The target is a DUF433 domain-containing protein from a Chloroflexota bacterium. Its binding site combines a helical surface bearing aromatic side chains with loops containing arginine and methionine.

Target sequence: MSATIKAIYRRGLFEPIEPPTDLTENQLIELEIHPLPPVTSDPRIMGGKPCITGTRMPIDWVFQFFEHRHTLQEFLELYPQYTREQVEKAVQYAVDTLGFPQPQAG

The starting design is a 94-residue minibinder: GNVTIYVKLLLPNGEIVEIPITSDSPKEIAKEVLEKVKEVVPLTKEQKEELLEKLLSAVEKFFENMENPEYENSPEDLAVVLDAIGFAFLEKNQ

This is the structural model for those sequences.
């Protein structure tokens, strides 16, 4: 039986979202990578709304923002914790896979 | 206690205002947001009543959801919902 932990890939490193357990200092480990899609749903978070993966930001709020002719740059000024690439991938995934309409301003 | 979340308001001129929320009652939270909007954007009596109703409804729903142990609730969830309400309201009434 295998257990998985979630990690953010950043600057060449995998940063666990929660501290890993049952590991000791200097232990050699082998990893298998299963990328999550850029939009995910968790029934415990935001009522199960699709959110940008790893966040509590509903993708439908992002689309509402763009429907009113605001730009991605303005969105990132409101929520500077997100990167442009993160939001762009989530928007494209929502259009391609979740049936969201292509945004005009995005 | 001294709970702080920030509601973000995108003004018609493009400026962003952050509204610190310090109350834990739905009516007071909704009033805190409304009072800050009134300070930066002129509102008619009808606009004030409409905004207050939408804000209060959202805060009350959030607090009702907090009572459900199957949900992982966060104050940030309320902030995002209030951000969206303020944004939609200002876009409609410009």
């Amino acid at each position: 039986m295998s257990a998985t932990i979630k990690a953010i890939y950043r600057r060449g490193l995998f940063e666990p979202i929660e501290p890993p357990t049952d590991l000791t200092e200097n232990q050699l480990i082998e990893l298998e990578i299963h990328p999550l899609p850029p939009v995910t749903s968790d029934p415990r978070i935001m009522g199960g709304k699709p959110c940008i993966t790893g966040t509590r930001m509903p993708i439908d709020w992002v689309f509402q923002f763009f429907e009113h002719r605001h730009t991605l740059q303005e969105f990132l000024e409101l929520y500077p914790q997100y990167t442009r690439e993160q939001v762009e991938k989530a928007v494209q995934y929502a259009v391609d896979t979740l049936g969201f309409p292509q945004p005009q301003a995005g | 206690g001294n709970v702080t979340i920030y509601v973000k308001l995108l003004l018609p001129n493009g400026e962003i205002v952050e509204i610190p929320i310090t109350s834990d009652s739905p009516k007071e939270i909704a009033k805190e947001v409304l009072e800050k909007v009134k300070e930066v954007v002129p509102l008619t009596k009808e606009q004030k009543e409409e905004l207050l109703e939408k804000l209060l409804s959202a805060v009350e729903k959030f607090f009702e959801n907090m009572e459900n142990p199957e949900y992982e609730n966060s104050p940030e969830d309320l902030a995002v919902v209030l951000d969206a309400i303020g944004f939609a309201f200002l876009e409609k009434n410009q």

All structures and binding effects here are computed, not measured, and may be mistaken. Each candidate mutates the parent sequence, the best design so far. Residues are the binder's unless marked as the target's.

## Candidate 1

Is K54E/V80I/A84P better than the parent sequence, worse, or the same? In helix 3, A84 rests against target W61 and V80 grazes the site; K54 makes no lasting contact.

Result: Far worse, by prediction. No reliable binding pose emerges. Proline may disrupt helix 3, though its effect is not isolated.

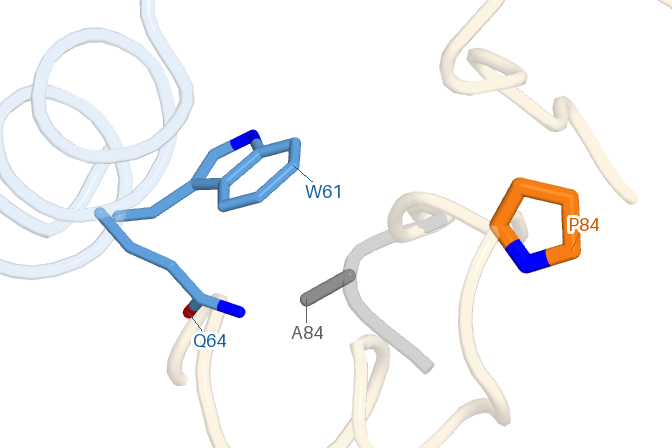
A84P overlaid on the parent pose near target W61 and Q64, with the old side chain gray, the new orange and target residues blue. Here and below, any dashes link polar atoms that lie close in one sampled model; only those that persist from model to model count as bonds in the text.

## Candidate 2

Which binds more strongly in the model, K8E/D83E or the parent sequence? K8 touches target L78 and hydrogen-bonds to its backbone; D83 hydrogen-bonds to target Y79.

Result: The parent is predicted far stronger. The candidate cannot be placed confidently. Glutamate cannot donate lysine's hydrogen bond, and may be too long at position 83.

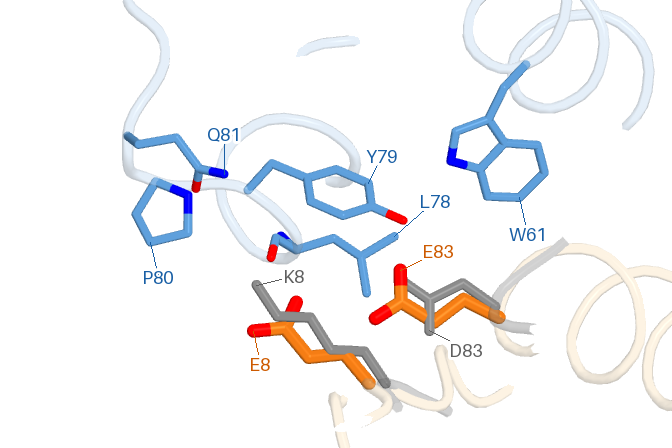
K8E and D83E overlaid near target L78 and Y79.

## Candidate 3

How does V80I/V81T affect recognition? V80 brushes target M57, P58 and W61, while V81 has no consistent partner.

Result: Predicted recognition suffers greatly. No convincing pose appears, and the contacts do not explain why. Polar threonine might disturb the binder's own packing.

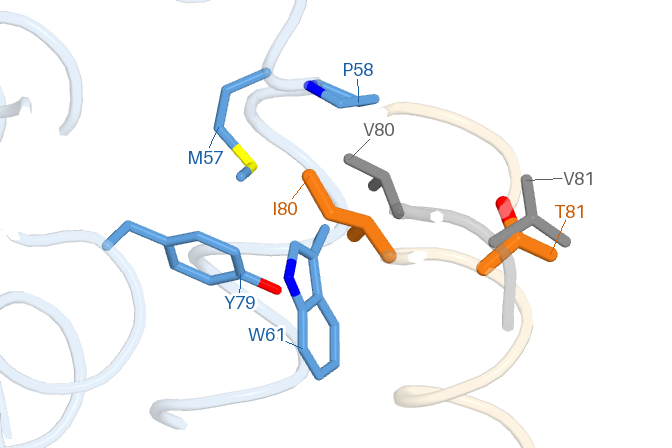
V80I and V81T overlaid near target M57, P58 and W61.

## Candidate 4

Is E72D/N73A/S74Q predicted to improve on the parent sequence? In this loop, E72 lies against target R44 and makes backbone hydrogen bonds to target R44 and R56. S74 touches that same R56, which N73 only grazes.

Result: Yes, a predicted improvement, and all three mutations carry forward. D72 keeps the old contacts and adds a salt bridge to target R56; A73 and Q74 behave like their predecessors. The shorter acid plausibly positions its charge better, but cannot take sole credit.

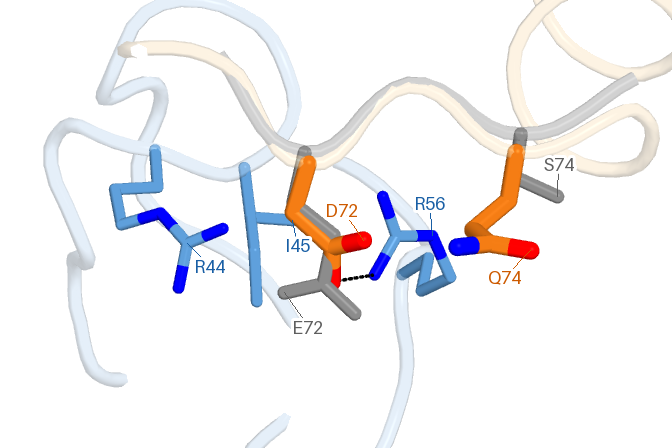
E72D and S74Q beside target R44 and R56.

## Candidate 5

Does I16R/D72E/E91K fare better, worse, or the same? I16, on strand 2, contacts target E77 and L78. D72 pairs with target R56, while E91, in helix 3, touches target H68 and hydrogen-bonds to target H70.

Result: Far worse in the model, with no dependable pose. The starting design tolerates E72, so suspicion falls more on the two new positive charges.

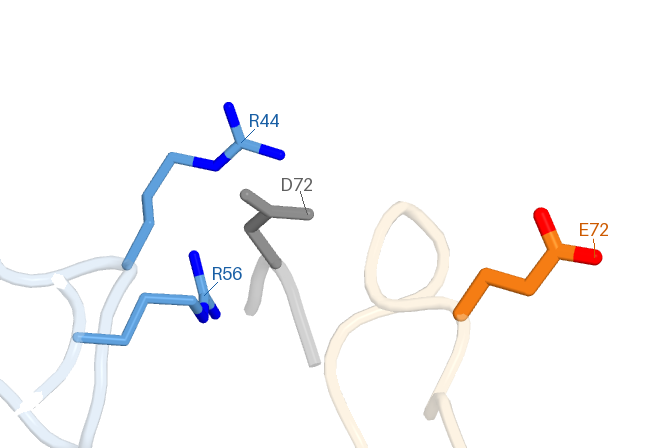
D72E overlaid near target R44 and R56.

## Candidate 6

How does E70I/D72T rank against the parent sequence? Loop residue E70 skims target R44; D72 holds target R44 and R56.

Result: The parent is expected to bind far more strongly. The candidate's placement is uncertain. Threonine cannot form the salt bridge, and removing two acids probably weakens attraction to these arginines.

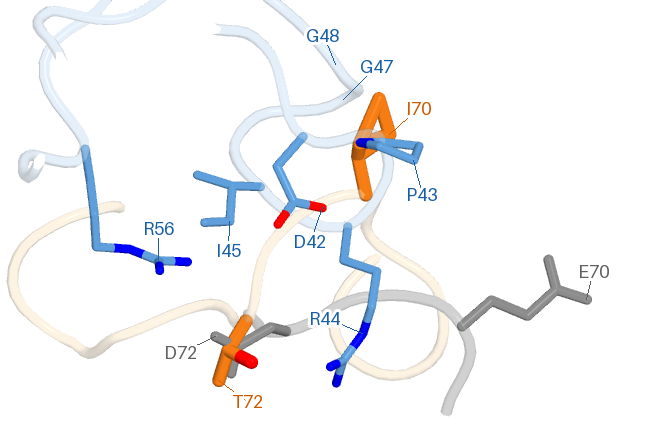
E70I and D72T overlaid near target R44 and R56.

## Candidate 7

What does D83F/E91S do to recognition? These helix 3 acids hydrogen-bond to target Y79 and H70, respectively.

Result: Modelled recognition falls sharply, leaving no trustworthy pose. Phenylalanine cannot replace the first bond, and serine may be too short for the second.

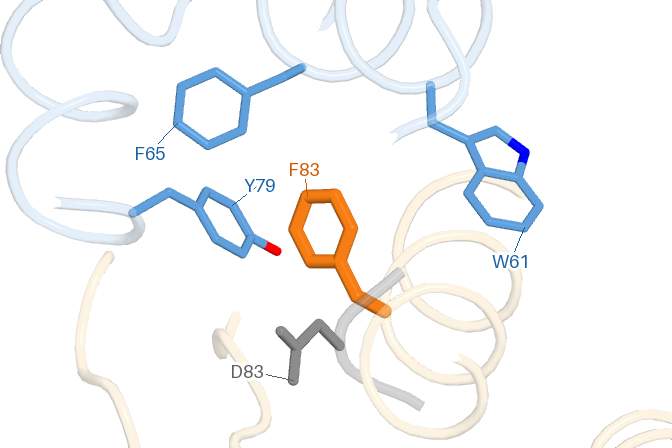
D83F beside target W61, F65 and Y79.

## Candidate 8

Is K8V/E76Y/A84I an improvement? K8 bonds to the backbone of target L78, A84 meets target W61, and E76 has no stable contact.

Result: No, a large predicted step backward. No clear pose forms. Valine lacks lysine's hydrogen-bond donor and branched isoleucine may crowd target W61, but the effects cannot be separated.

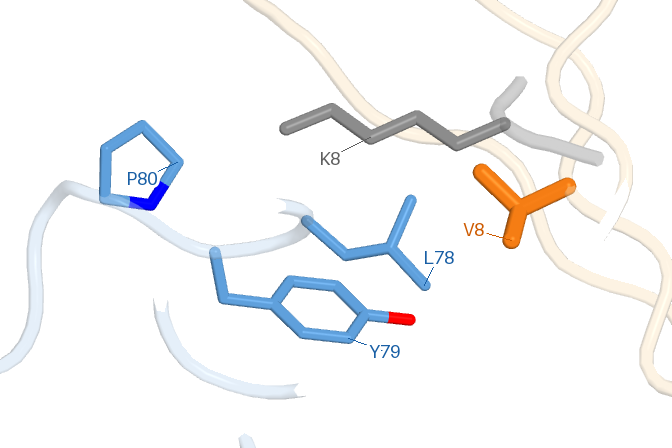
K8V beside target L78, Y79 and P80.

## Candidate 9

Is D83F alone better, worse, or the same? D83 hydrogen-bonds to target Y79.

Result: Far worse, as computed, again without a reliable pose. This mutation is damaging even without E91S. Despite its aromatic neighbours, the tyrosine's hydroxyl seems to need a small polar partner.

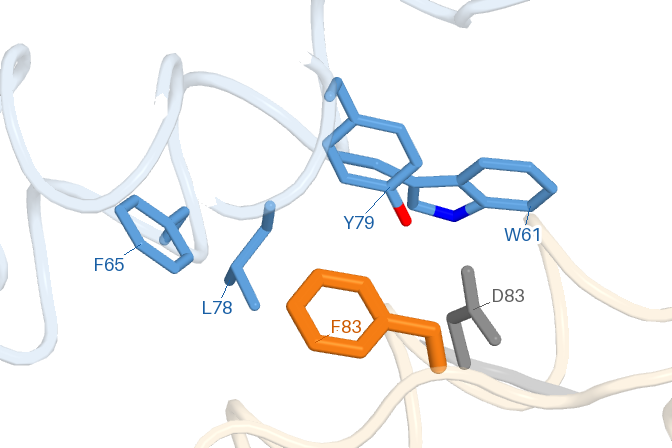
D83F among target W61, F65, L78 and Y79.

## Candidate 10

Which ranks higher, A84Q or the parent sequence? A84 sets its methyl group against target W61.

Result: The candidate is predicted to bind more strongly and becomes the parent sequence. Q84 still touches target W61 and adds a hydrogen bond to target Q64. Glutamine's methylenes probably lie against the ring while its amide reaches the polar neighbour.

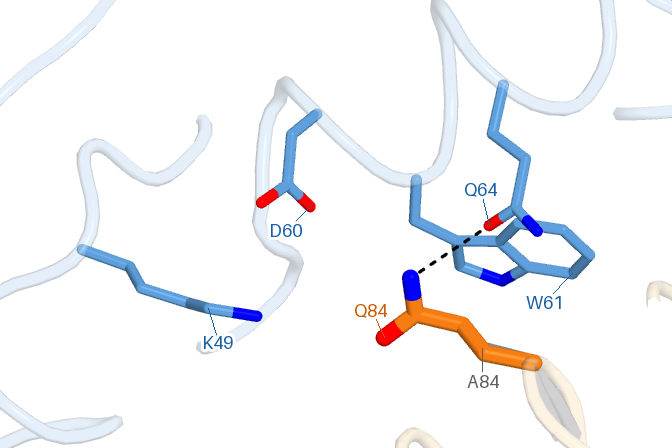
A84Q beside target W61 and Q64.

## Candidate 11

How does L10P change recognition? L10, on strand 1, nestles against target F65 and H70.

Result: Predicted recognition suffers badly. P10 keeps no lasting contact. K8 gains contact with target Y79 but loses its bond to target L78, and F87 leaves target Q64 and H68. Proline lacks a backbone NH and may distort the strand, shifting other contacts.

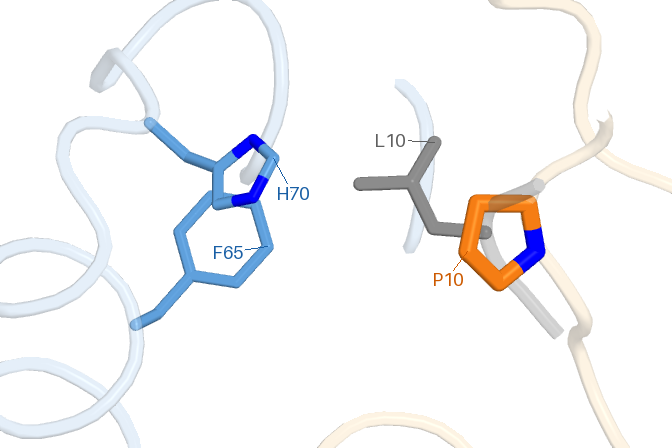
L10P beside target F65 and H70.

## Candidate 12

Does L10I/D72Q improve on the parent sequence? L10 contacts target F65 and H70; D72 engages target R44 and R56.

Result: No, the prediction is a major setback. I10 trades target H70 for target L78, while Q72 loses the salt bridge and the backbone bond to target R44. K8 also loses its hydrogen bond, and I16 leaves target E77. Altered branching and lost charge may both contribute.

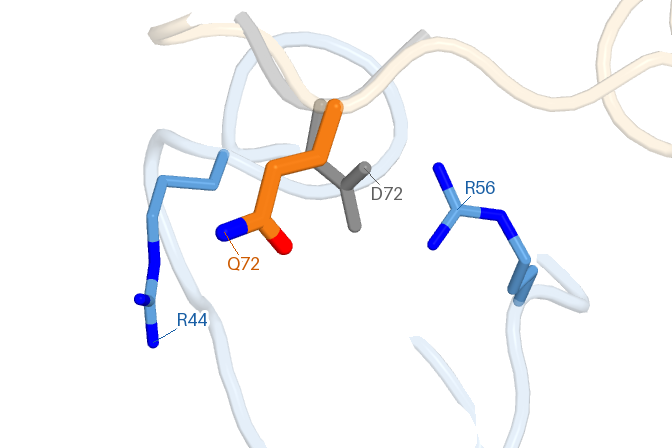
D72Q beside target R44 and R56.

## Candidate 13

Is A73P/V81A/F87D better, worse, or the same? A73 and V81 lightly touch target R56 and M46, respectively. F87, in helix 3, sits among target W61, Q64, F65, H68 and H70.

Result: Far worse, by prediction. D87 hydrogen-bonds to target Q64 and H68 but leaves target F65 and H70. D72's salt bridge moves to target R44, and E91 loses its hydrogen bond. New polar bonds probably cannot replace a ring in this aromatic patch, though the other mutations may matter too.

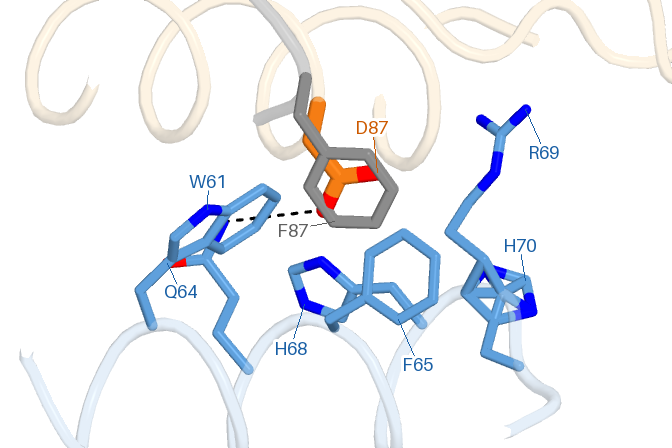
F87D among target W61, Q64, F65, H68 and H70.

## Candidate 14

Where does L10Y/Q84V rank against the parent sequence? L10 meets target F65 and H70; Q84 touches target W61 and bonds to target Q64.

Result: The parent binds far more strongly in the model. Y10 reaches target L78 and hydrogen-bonds to target E74, but leaves target F65. V84 retains only the tryptophan contact, and F87 parts from target Q64. Tyrosine may be too large for leucine's place, and valine lacks the bonding amide.

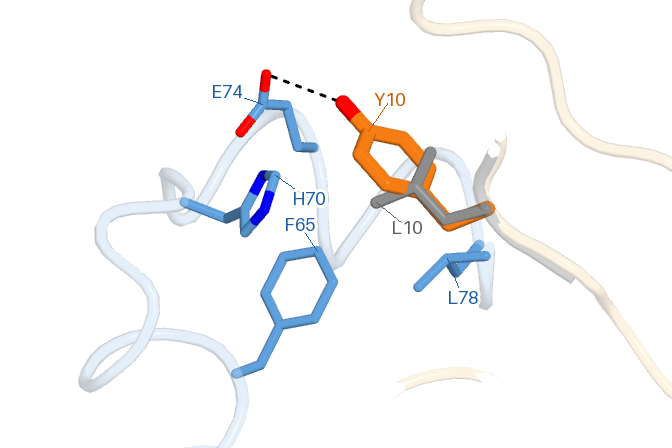
L10Y among target F65, H70, E74 and L78.

## Candidate 15

What is the effect of K31R/V80I on recognition? K31, in helix 1, has no regular target partner; V80 now rests on target M57 and P58.

Result: Predicted recognition improves, and both mutations carry forward. R31 makes no lasting contact and I80 rests on target M57 alone, so contacts do not explain the gain. Isoleucine may fit the methionine better, or either mutation may stabilise its helix. The setbacks of candidates 1 and 3 therefore probably involve V80I's companions.

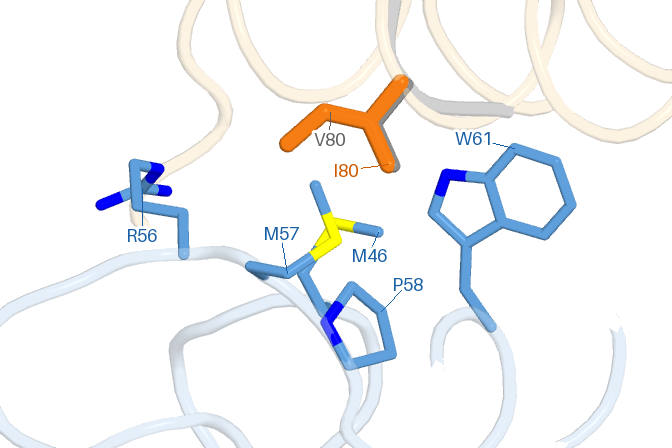
V80I beside target M57, P58 and W61.

## Candidate 16

Is Q84N/E91G an advance on the parent sequence? Q84 and E91 hydrogen-bond to target Q64 and H70 and lean on target W61 and H68, respectively.

Result: No, a predicted step backward. Both bonds disappear; N84 still touches target W61, while G91 only grazes target H68. Asparagine seems too short, and glycine may also loosen the helix.

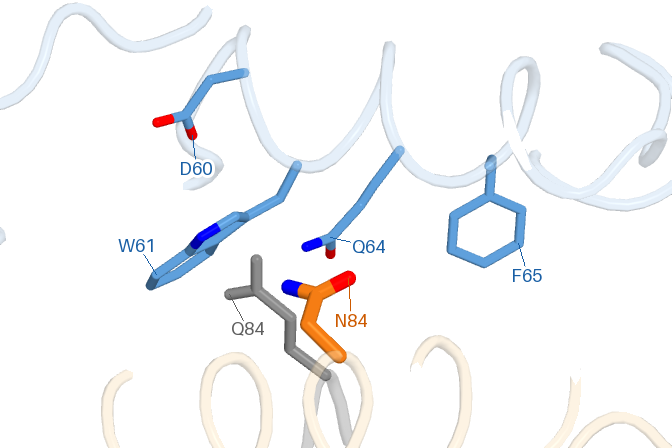
Q84N beside target W61 and Q64.

## Candidate 17

Is D72L/E76M better, worse, or the same? D72 holds target R44 and R56, and E76 now also touches the latter.

Result: Worse, as modelled. L72 preserves the backbone bonds and M76 still touches target R56, but the salt bridge is gone. Lost negative charge is the likely cost.

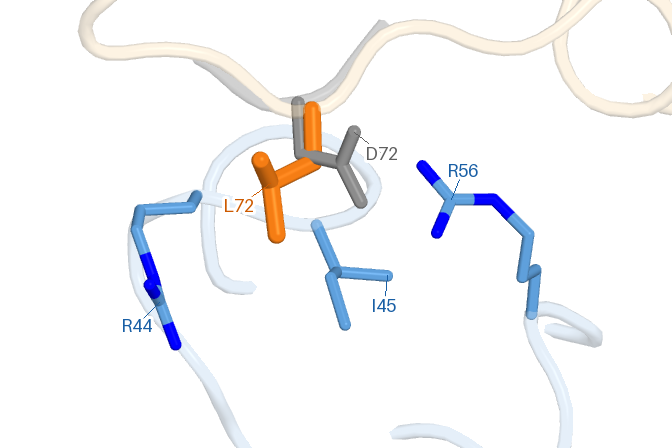
D72L beside target R44 and R56.

## What the predictions favor

Candidate 15 is the best overall, carrying K31R, E72D, N73A, S74Q, V80I and A84Q. It is predicted to bind far better than the starting design, with a confidently modelled interface.

Final sequence: GNVTIYVKLLLPNGEIVEIPITSDSPKEIAREVLEKVKEVVPLTKEQKEELLEKLLSAVEKFFENMENPEYDAQPEDLAIVLDQIGFAFLEKNQ

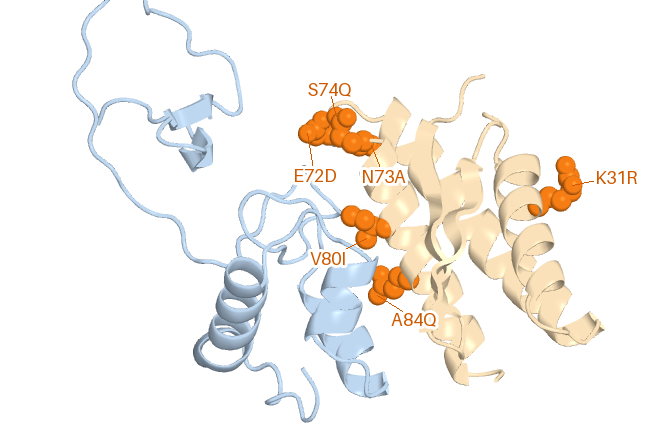
The final complex, with the target pale blue, the binder pale orange and side chains differing from the start as orange spheres.

Facing the target's loops, the predictions favor acids: D72 and D77, the latter never varied, form salt bridges with target R56, and D83 hydrogen-bonds to target Y79. They favor hydrophobic side chains of suitable shape, with F87 in the aromatic patch, L10 against target F65, I16 against target L78 and I80 against target M57. Long polar side chains complete the interface, with K8, Q84 and E91 reaching target L78's backbone, target Q64 and target H70, respectively.

The predictions argue most directly against proline at position 10 and phenylalanine at 83. Combined mutations also caution against removing the charge at 72, replacing the ring at 87 with an acid, reshaping L10, or shortening the side chains at 8, 84 and 91.